Designing a minibinder against LptA

The binder covers a run of strands and connecting loops toward the amino-terminal end of LptA, a bacterial periplasmic protein of lipopolysaccharide transport. This surface combines exposed backbone with nonpolar, polar and charged side chains.

The target sequence, which may be one domain of the protein, is: MNAENMKKEVHFLGNVMIKQANNWLHGDKVIVYFDENNATNKYEAIGKVTFEFKKEKSFYKGSANKVTYFPVKSQYILTGKAVIDDQVNKRHVNGDEIVFDMLTGNANVKGSRKKPVKFIFDMENAK

The 63-residue starting binder is: MPLDFGKILLAAGKNRRIEIKDANSVYRARRSPGMSASEVVRRYLEAADDPEAFRRFLEELSQ

Modelled complex:
Amino acid sequence: MNAENMKKEVHFLGNVMIKQANNWLHGDKVIVYFDENNATNKYEAIGKVTFEFKKEKSFYKGSANKVTYFPVKSQYILTGKAVIDDQVNKRHVNGDEIVFDMLTGNANVKGSRKKPVKFIFDMENAK
Amino acid sequence: MPLDFGKILLAAGKNRRIEIKDANSVYRARRSPGMSASEVVRRYLEAADDPEAFRRFLEELSQ
Repeated sequence: MNAENMKKEVHFLGNVMIKQANNWLHGDKVIVYFDENNATNKYEAIGKVTFEFKKEKSFYKGSANKVTYFPVKSQYILTGKAVIDDQVNKRHVNGDEIVFDMLTGNANVKGSRKKPVKFIFDMENAK
Repeated sequence: MPLDFGKILLAAGKNRRIEIKDANSVYRARRSPGMSASEVVRRYLEAADDPEAFRRFLEELSQ
């Protein structure tokens, strides 16, 4: 049954920095979306988004106009001038959209005119 | 490890404006300088279903 316009969102406006251990993300705005049971549906960072993600043997830097994280799917979507730089393996991935699956380590790039190939990033699971 | 928006350190310290969209209402507030974004979310969820708690939460955020 449709929940008629039942919004549950917390918006953080202006110069938002998110840091967790060695991981950080910066954006002009961050939105947290909750479903009707107060579980997190998704996170969105919007506007000149940059980030640095470190794992045991991996080091990624990236940017996009928007980054969306779906915690249930363990999926990140980078949208608009999306870039990921793998600092360890010296790989550069860019496109209109990058879909990154944290469970599989797969990254799918859309709209890249330079290198329209799939990449599998070496991802460390949290333990 | 995925980023957890609930564990935030605000290095720049510039984000203070908050909007909360709850049902058909929009509430505008300012985050206290010492309150992290994760604390805002935690307190929202604790207060969201209790009208008295929600009013106190919004008052504490408003400066």

The binder meets the target with an opening loop, two strands, its first helix and nearby loops. Every structure here, and every gain, loss or neutral effect, is a computational estimate with no measurement behind it. Each variant is built on, and compared with, the best design so far, called the working design. Edits always refer to binder residues.

1. What does p.Ile20Asn do in the binder's second strand? Predicted binding is much weaker. The isoleucine rests against target Val10, whereas the asparagine variant cannot be placed reliably on the target. A polar amide probably makes a poor partner for this nonpolar spot. The starting binder remains the working design.

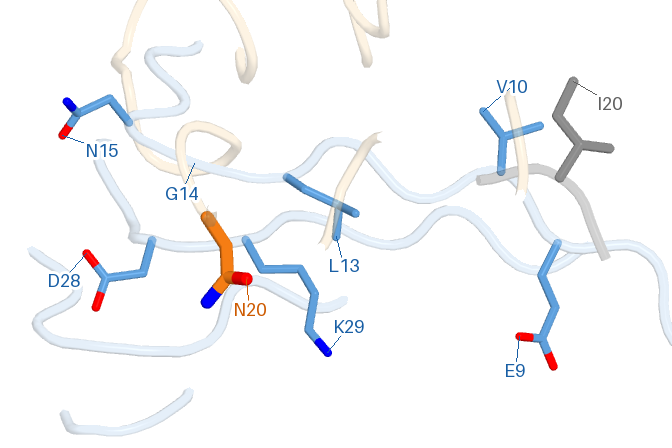
With the variant laid onto the earlier pose, p.Ile20Asn appears near target Glu9 and Val10, the old side chain gray, the new one orange and target residues blue. In every panel, a dashed line is a polar contact in that particular model; the text follows the consensus of the predictions, so the two can differ.

2. How does p.Leu45Ala fare in the first helix? The modelled interface improves, and the edit is kept. Like leucine, alanine touches target Phe34 and Asn38, but it adds a backbone hydrogen bond to Asn38. Binder Val41 also gains contact with target Val32, suggesting that the smaller side chain lets the helix settle more snugly.

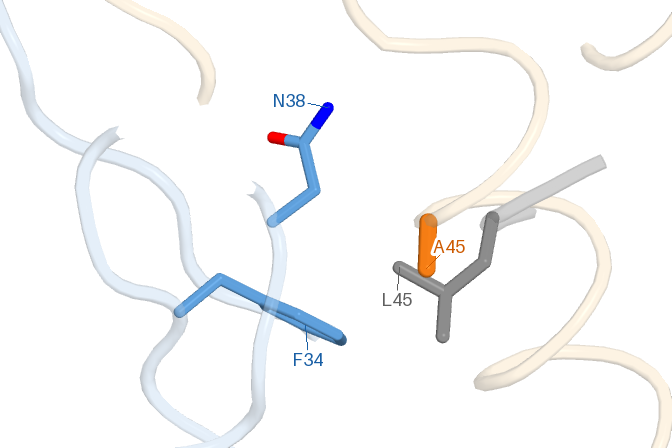
The edit p.Leu45Ala is shown with target Phe34 and Asn38.

3. What follows from p.Ile20Leu in the second strand? The variant scores far below the working design and is dropped. Isoleucine only grazes target Glu9 and Val10 in the current model, and leucine makes fuller contact with Val10. Yet despite further new contacts elsewhere, backbone hydrogen bonds are lost from binder Ala23 to target Lys7 and from binder Ala45 to target Asn38. Isoleucine's branch near the backbone, which suits strands, may matter as much as its nonpolar character.

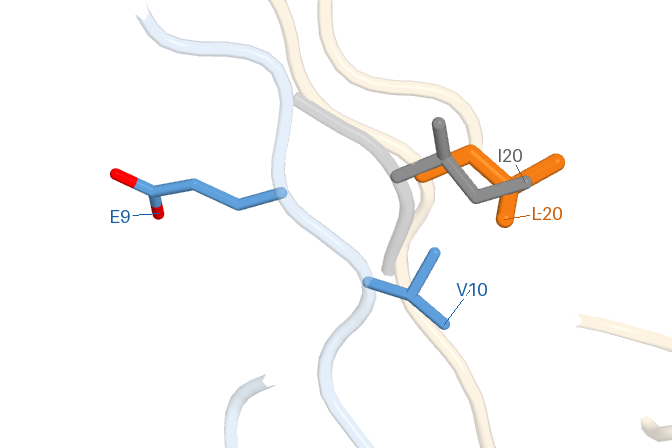
Target Glu9 and Val10 are drawn beside p.Ile20Leu.

4. What happens when p.Phe5Ala in the opening loop joins p.Glu19Ser and p.Lys21Val in the second strand? The combination is computed to be highly unfavorable and is set aside. In the working design, binder Phe5 lies against target Ile18, Tyr43 and Tyr69. Binder Glu19 and Lys21 pair their backbones with target His11 and Glu9, respectively, and both touch His11. The variant has no dependable pose, and the loss cannot be assigned to any one edit.

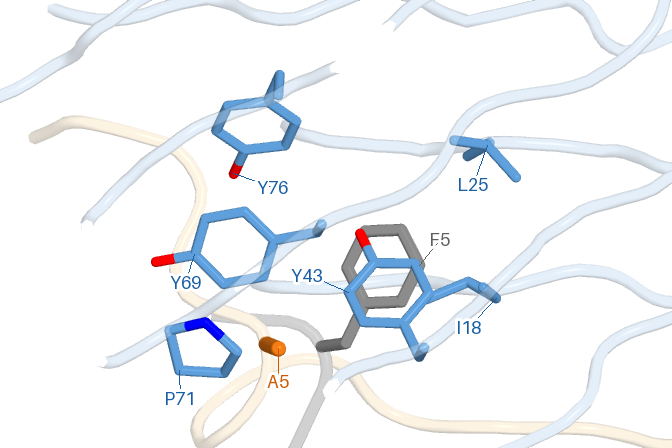
The edit p.Phe5Ala is shown among target residues including Ile18, Tyr43 and Tyr69.

5. What is the effect of p.Tyr44Phe in the first helix? It is predicted to weaken binding greatly, so tyrosine stays. Both rings contact target Lys8, Val10 and Phe34, leaving the drop unexplained by contacts. The hydroxyl is the only chemical difference and might help the ring sit at a partly polar boundary.

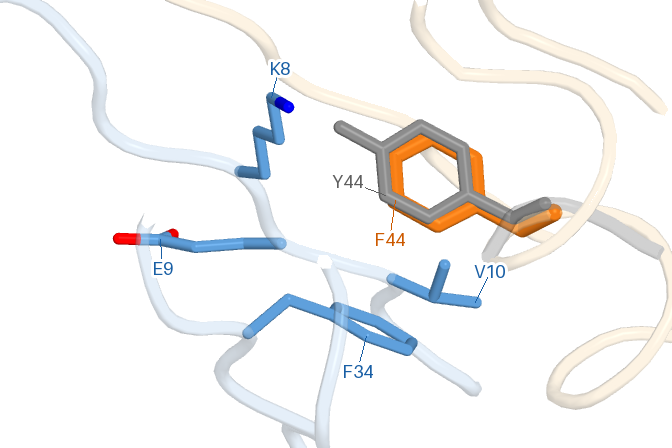
Target Lys8, Glu9, Val10 and Phe34 accompany p.Tyr44Phe.

6. What does p.Phe5Asn do in the opening loop? Predicted binding is stronger, and this becomes the working design. Phenylalanine's contacts with target Ile18, Tyr43 and Tyr69 give way to a hydrogen bond with target Gln20. Nearby, binder Ile8 shifts from target Ile18 to Tyr43, binder Leu10 picks up target Ile18, and binder Leu3 leaves target Phe53. Binder Ile20 also meets target Val10 more fully. The gain may come from this rearrangement as well as from the polar contact.

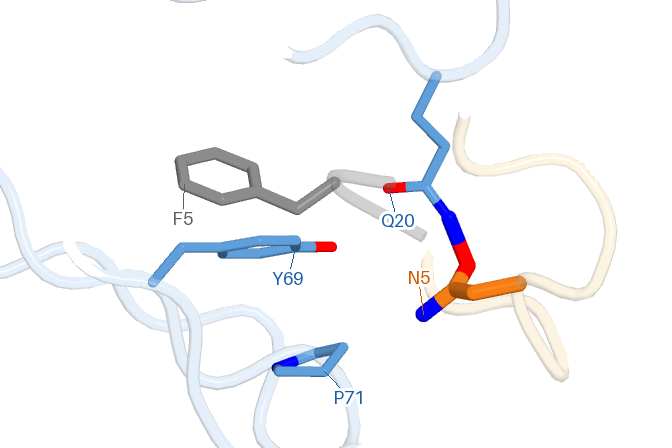
With the old binder laid onto the new pose, p.Phe5Asn appears by target Gln20, Tyr69 and Pro71.

7. How does p.Pro2Tyr fare near the binder's amino terminus? The variant scores about level with the working design and is not adopted. Neither residue holds a lasting contact with the target, so the ring seems to have nothing to grip. Elsewhere, binder Lys21 comes close to the similarly charged target Lys7, with no evident net cost.

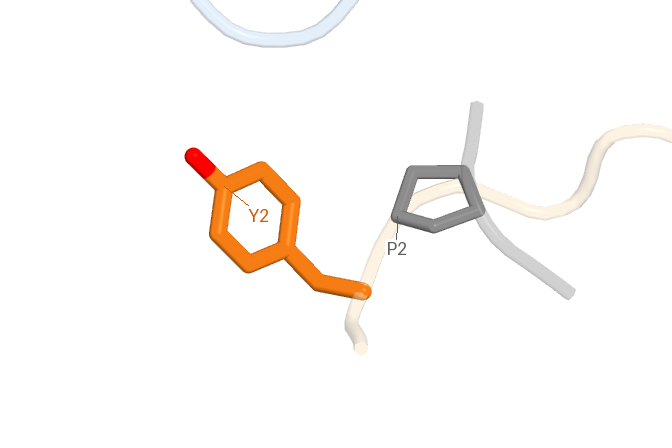
The edit p.Pro2Tyr is shown with the old binder laid onto the new pose and no target residue near enough to draw.

8. What comes of p.Glu19Gln and p.Ile20Phe in the second strand, together with p.Asp49Met in the loop after the first helix? The modelled interface deteriorates sharply, and none is kept. Beforehand, binder Glu19 pairs with target His11, binder Ile20 meets target Val10, and binder Asp49 forms a salt bridge with target Lys8 and a hydrogen bond with target Asn38. Afterward, the binder's placement is uncertain. The earlier results at position 20 make phenylalanine a suspect, but its effect is not isolated.

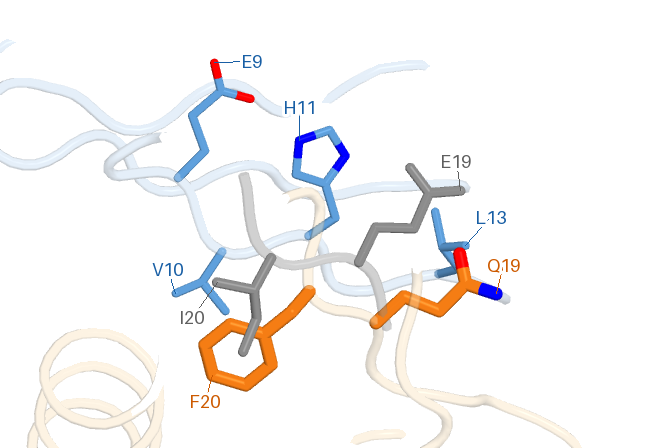
The edits p.Glu19Gln and p.Ile20Phe appear with target Glu9, Val10, His11 and Leu13.

9. What about p.Asn5Asp in the opening loop, with p.Ile18Leu and p.Lys21Val in the second strand? Predicted binding is far weaker, and the working design stands. There, binder Asn5 bonds to target Gln20, binder Ile18 touches target Phe12, and binder Lys21 pairs with target Glu9 while touching Lys7 and His11. The variant yields no trustworthy pose. It shares p.Lys21Val with variant 4, which casts suspicion on that edit without establishing its role.

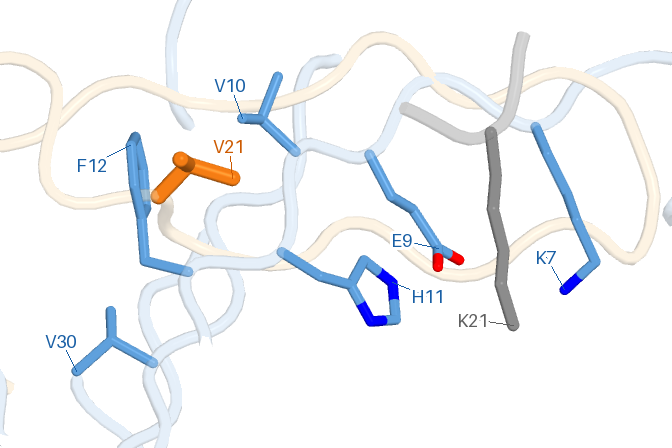
With the variant laid onto the earlier pose, p.Lys21Val is shown near target Lys7, Glu9 and His11.

10. What does p.Pro2Asn do in the opening loop? It is computed to be roughly neutral, and proline stays. Asparagine, like proline and tyrosine, finds no stable partner on the target. This position appears to contribute little to the interface.

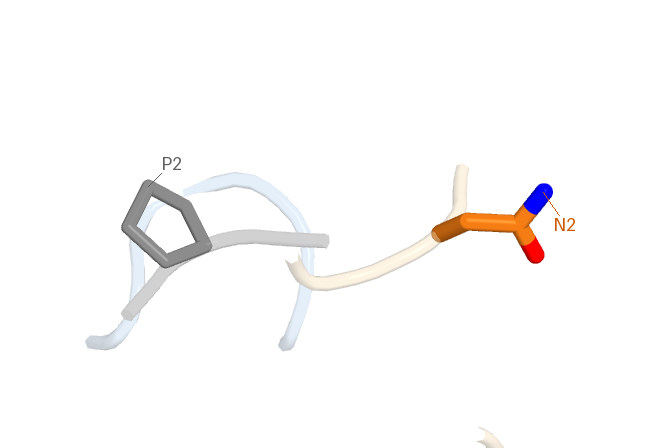
The old binder is laid onto the new pose to show p.Pro2Asn, with no target residue close enough to include.

11. How does p.Asp22Glu fare at the end of the second strand? It scores below the working design and is discarded. Aspartate only brushes target Lys7, and the longer glutamate brushes both Lys7 and Lys8. No salt bridge forms despite the opposite charges, and these faint contacts do not account for the decline.

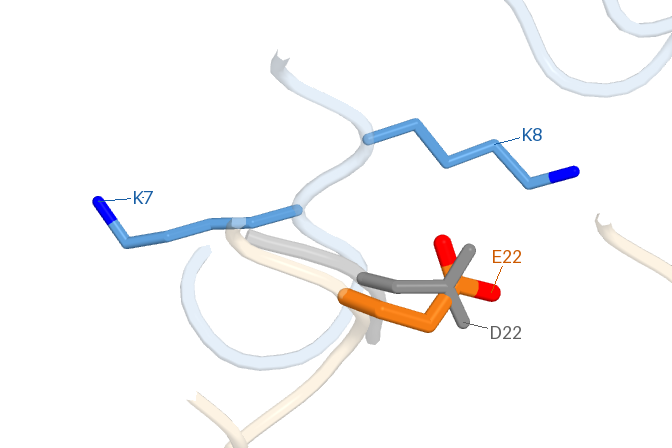
Target Lys7 and Lys8 are drawn beside p.Asp22Glu.

12. What is the effect of p.Arg17Trp in the second strand? It is predicted to weaken binding, so arginine is retained. Both residues pair their backbones with target Leu13 and lean against it. The contacts offer no explanation, although a flexible, charged side chain may suit this spot better than a rigid ring system.

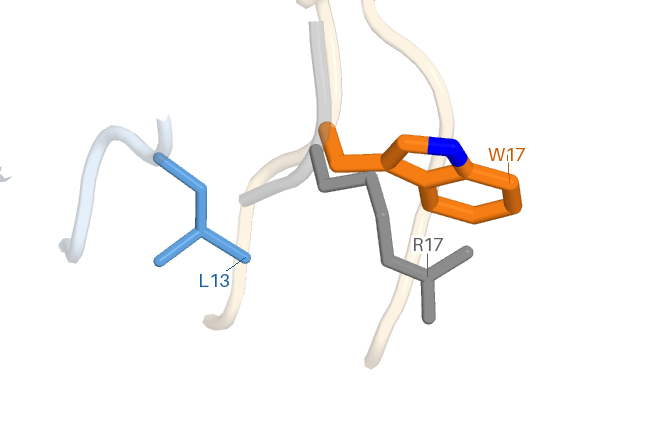
The edit p.Arg17Trp appears with target Leu13.

13. What follows from p.Val41Trp in the first helix? The edit is computed to be strongly unfavorable and is left behind. Valine nestles against target Phe12, Val32 and Phe34, while the tryptophan variant has no convincing pose. The likeliest reading is that the large ring does not fit between the helix and this nonpolar patch.

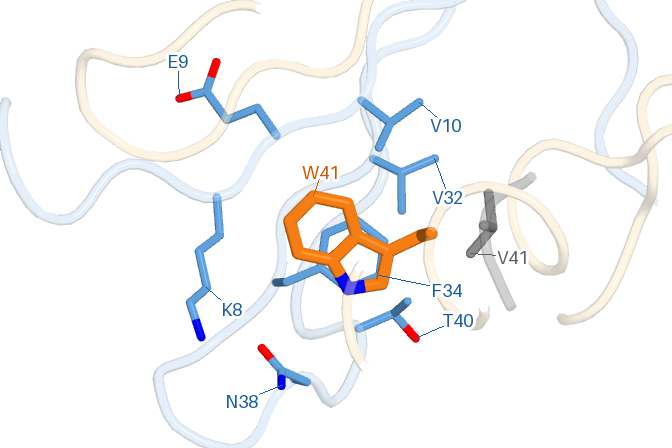
With the variant laid onto the earlier pose, p.Val41Trp is shown among target residues including Val10, Val32 and Phe34.

14. What does p.Asp49His do in the loop after the first helix? Predicted binding is essentially unchanged, and aspartate stays. Histidine gives up the salt bridge to target Lys8 and the hydrogen bond to target Asn38, keeping just a glancing contact with Asn38. These polar bonds may add little because water competes for the same groups.

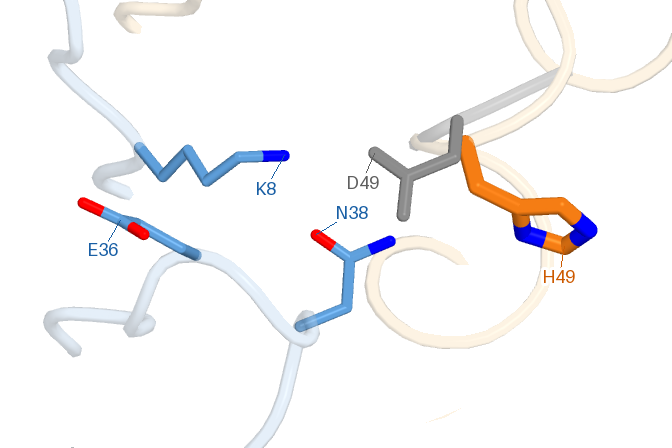
Target Lys8, Glu36 and Asn38 accompany p.Asp49His.

15. What happens with p.Ile18Val and p.Asp22Arg in the second strand, plus p.Ala23Gly just beyond it? The modelled interface improves, and all three are carried forward. Valine keeps the contact with target Phe12, arginine skims target Lys7 as aspartate did, and glycine preserves the backbone hydrogen bond with that lysine. Binder Asn15 gains contact with target Leu13. This variant alone cannot show which edit helps.

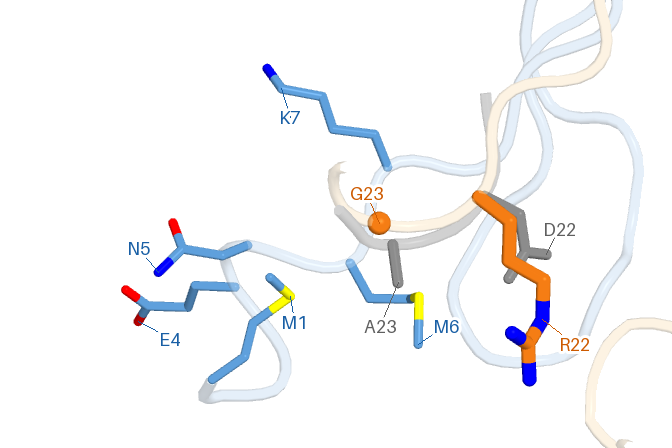
The edits p.Ala23Gly and p.Asp22Arg are shown with target residues including Met6 and Lys7.

16. How does p.Arg22Ala fare at the end of the second strand? Predicted binding is weaker, so arginine remains. Either side chain has only marginal contact with target Lys7, which leaves the difference unexplained. Arginine is favored over alanine here, but that does not establish that it beats the original aspartate.

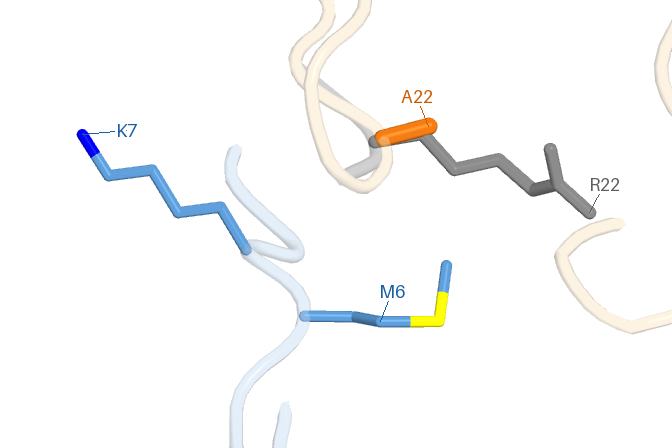
Target Met6 and Lys7 are drawn beside p.Arg22Ala.

17. What does p.Gly23Ala do in the loop beyond that strand? The variant scores below the working design, and glycine is kept. The backbone hydrogen bond to target Lys7 survives, but binder Ala45 loses its bond to target Asn38 and binder Asn15 leaves target Leu13. New contacts from binder Gly13 to target Gly14 and from binder Glu19 to target Leu13 do not make up the difference. This reversal suggests that glycine contributed to the gain in variant 15, perhaps through its backbone freedom.

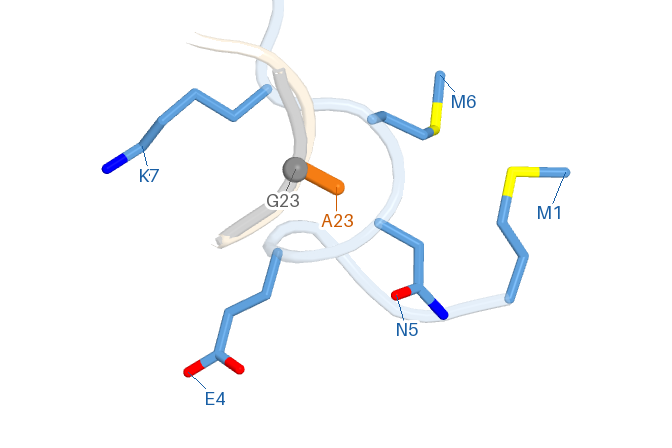
The edit p.Gly23Ala appears with target residues including Asn5, Met6 and Lys7.

18. What comes of p.Lys7Ile in the binder's opening loop? It is predicted to strengthen binding and enters the working design. The lysine hardly reaches target Lys19 and Gln20, whereas isoleucine settles against target Gln20, Tyr43 and Pro71. Binder Ile8 trades contacts with target Gln20 and Tyr43 for backbone pairing with target Lys19. Binder Leu3 gains target Tyr43 and a backbone hydrogen bond to target Thr40, while binder Gly6 loses its bond to target Gln20. A nonpolar side chain plausibly anchors the loop against the tyrosine and proline rings.

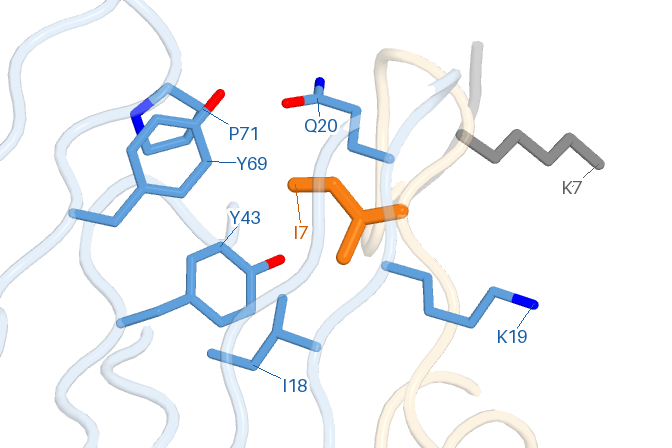
The edit p.Lys7Ile is shown among target residues including Gln20, Tyr43 and Pro71.

Variant 18 is the best design overall, carrying p.Phe5Asn, p.Lys7Ile, p.Ile18Val, p.Asp22Arg, p.Ala23Gly and p.Leu45Ala. It scores far above the starting binder, and its interface is predicted with confidence.

The final sequence is: MPLDNGIILLAAGKNRRVEIKRGNSVYRARRSPGMSASEVVRRYAEAADDPEAFRRFLEELSQ

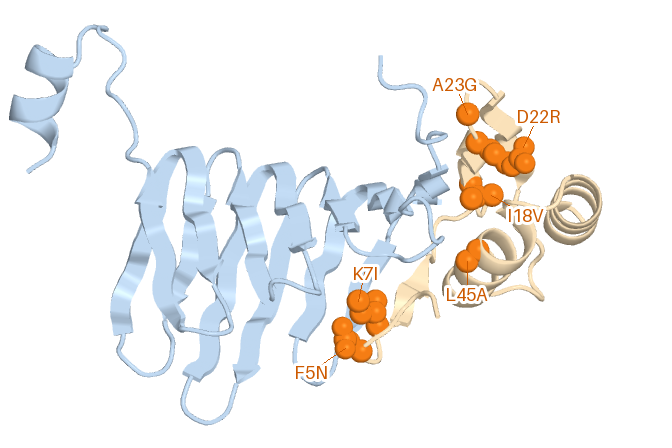
The whole final complex shows the target in pale blue and the binder in pale orange, with side chains that differ from the start as orange spheres.

What does LptA want from a binder? The predictions favor backbone pairing along two stretches. Binder positions 17, 19, 21 and 23 pair with target Leu13, His11, Glu9 and Lys7, while binder positions 8, 10, 12 and 13 pair with target Lys19, Met17, Asn15 and Gly14.

For the nonpolar patch of target Val10, Phe12, Val32 and Phe34, the models favor closely fitted binder side chains: isoleucine at 20, valine at 41, tyrosine at 44 and a small alanine at 45, accompanied by Val18, Ala37 and Val40. In the opening loop, they favor polar asparagine at 5, near target Gln20, and nonpolar isoleucine at 7, against target Tyr43 and Pro71. Arginine at binder positions 17 and 22 and glycine at 23 are also preferred, for less certain reasons.

The predictions argue against asparagine or leucine at binder position 20, tryptophan at 17 or 41, phenylalanine at 44, glutamate or alanine at 22, and alanine at 23. Valine at 21 deserves caution, though it is never tested alone. Position 2 tolerates the substitutions tried, and position 49 accepts histidine without an appreciable change in predicted binding.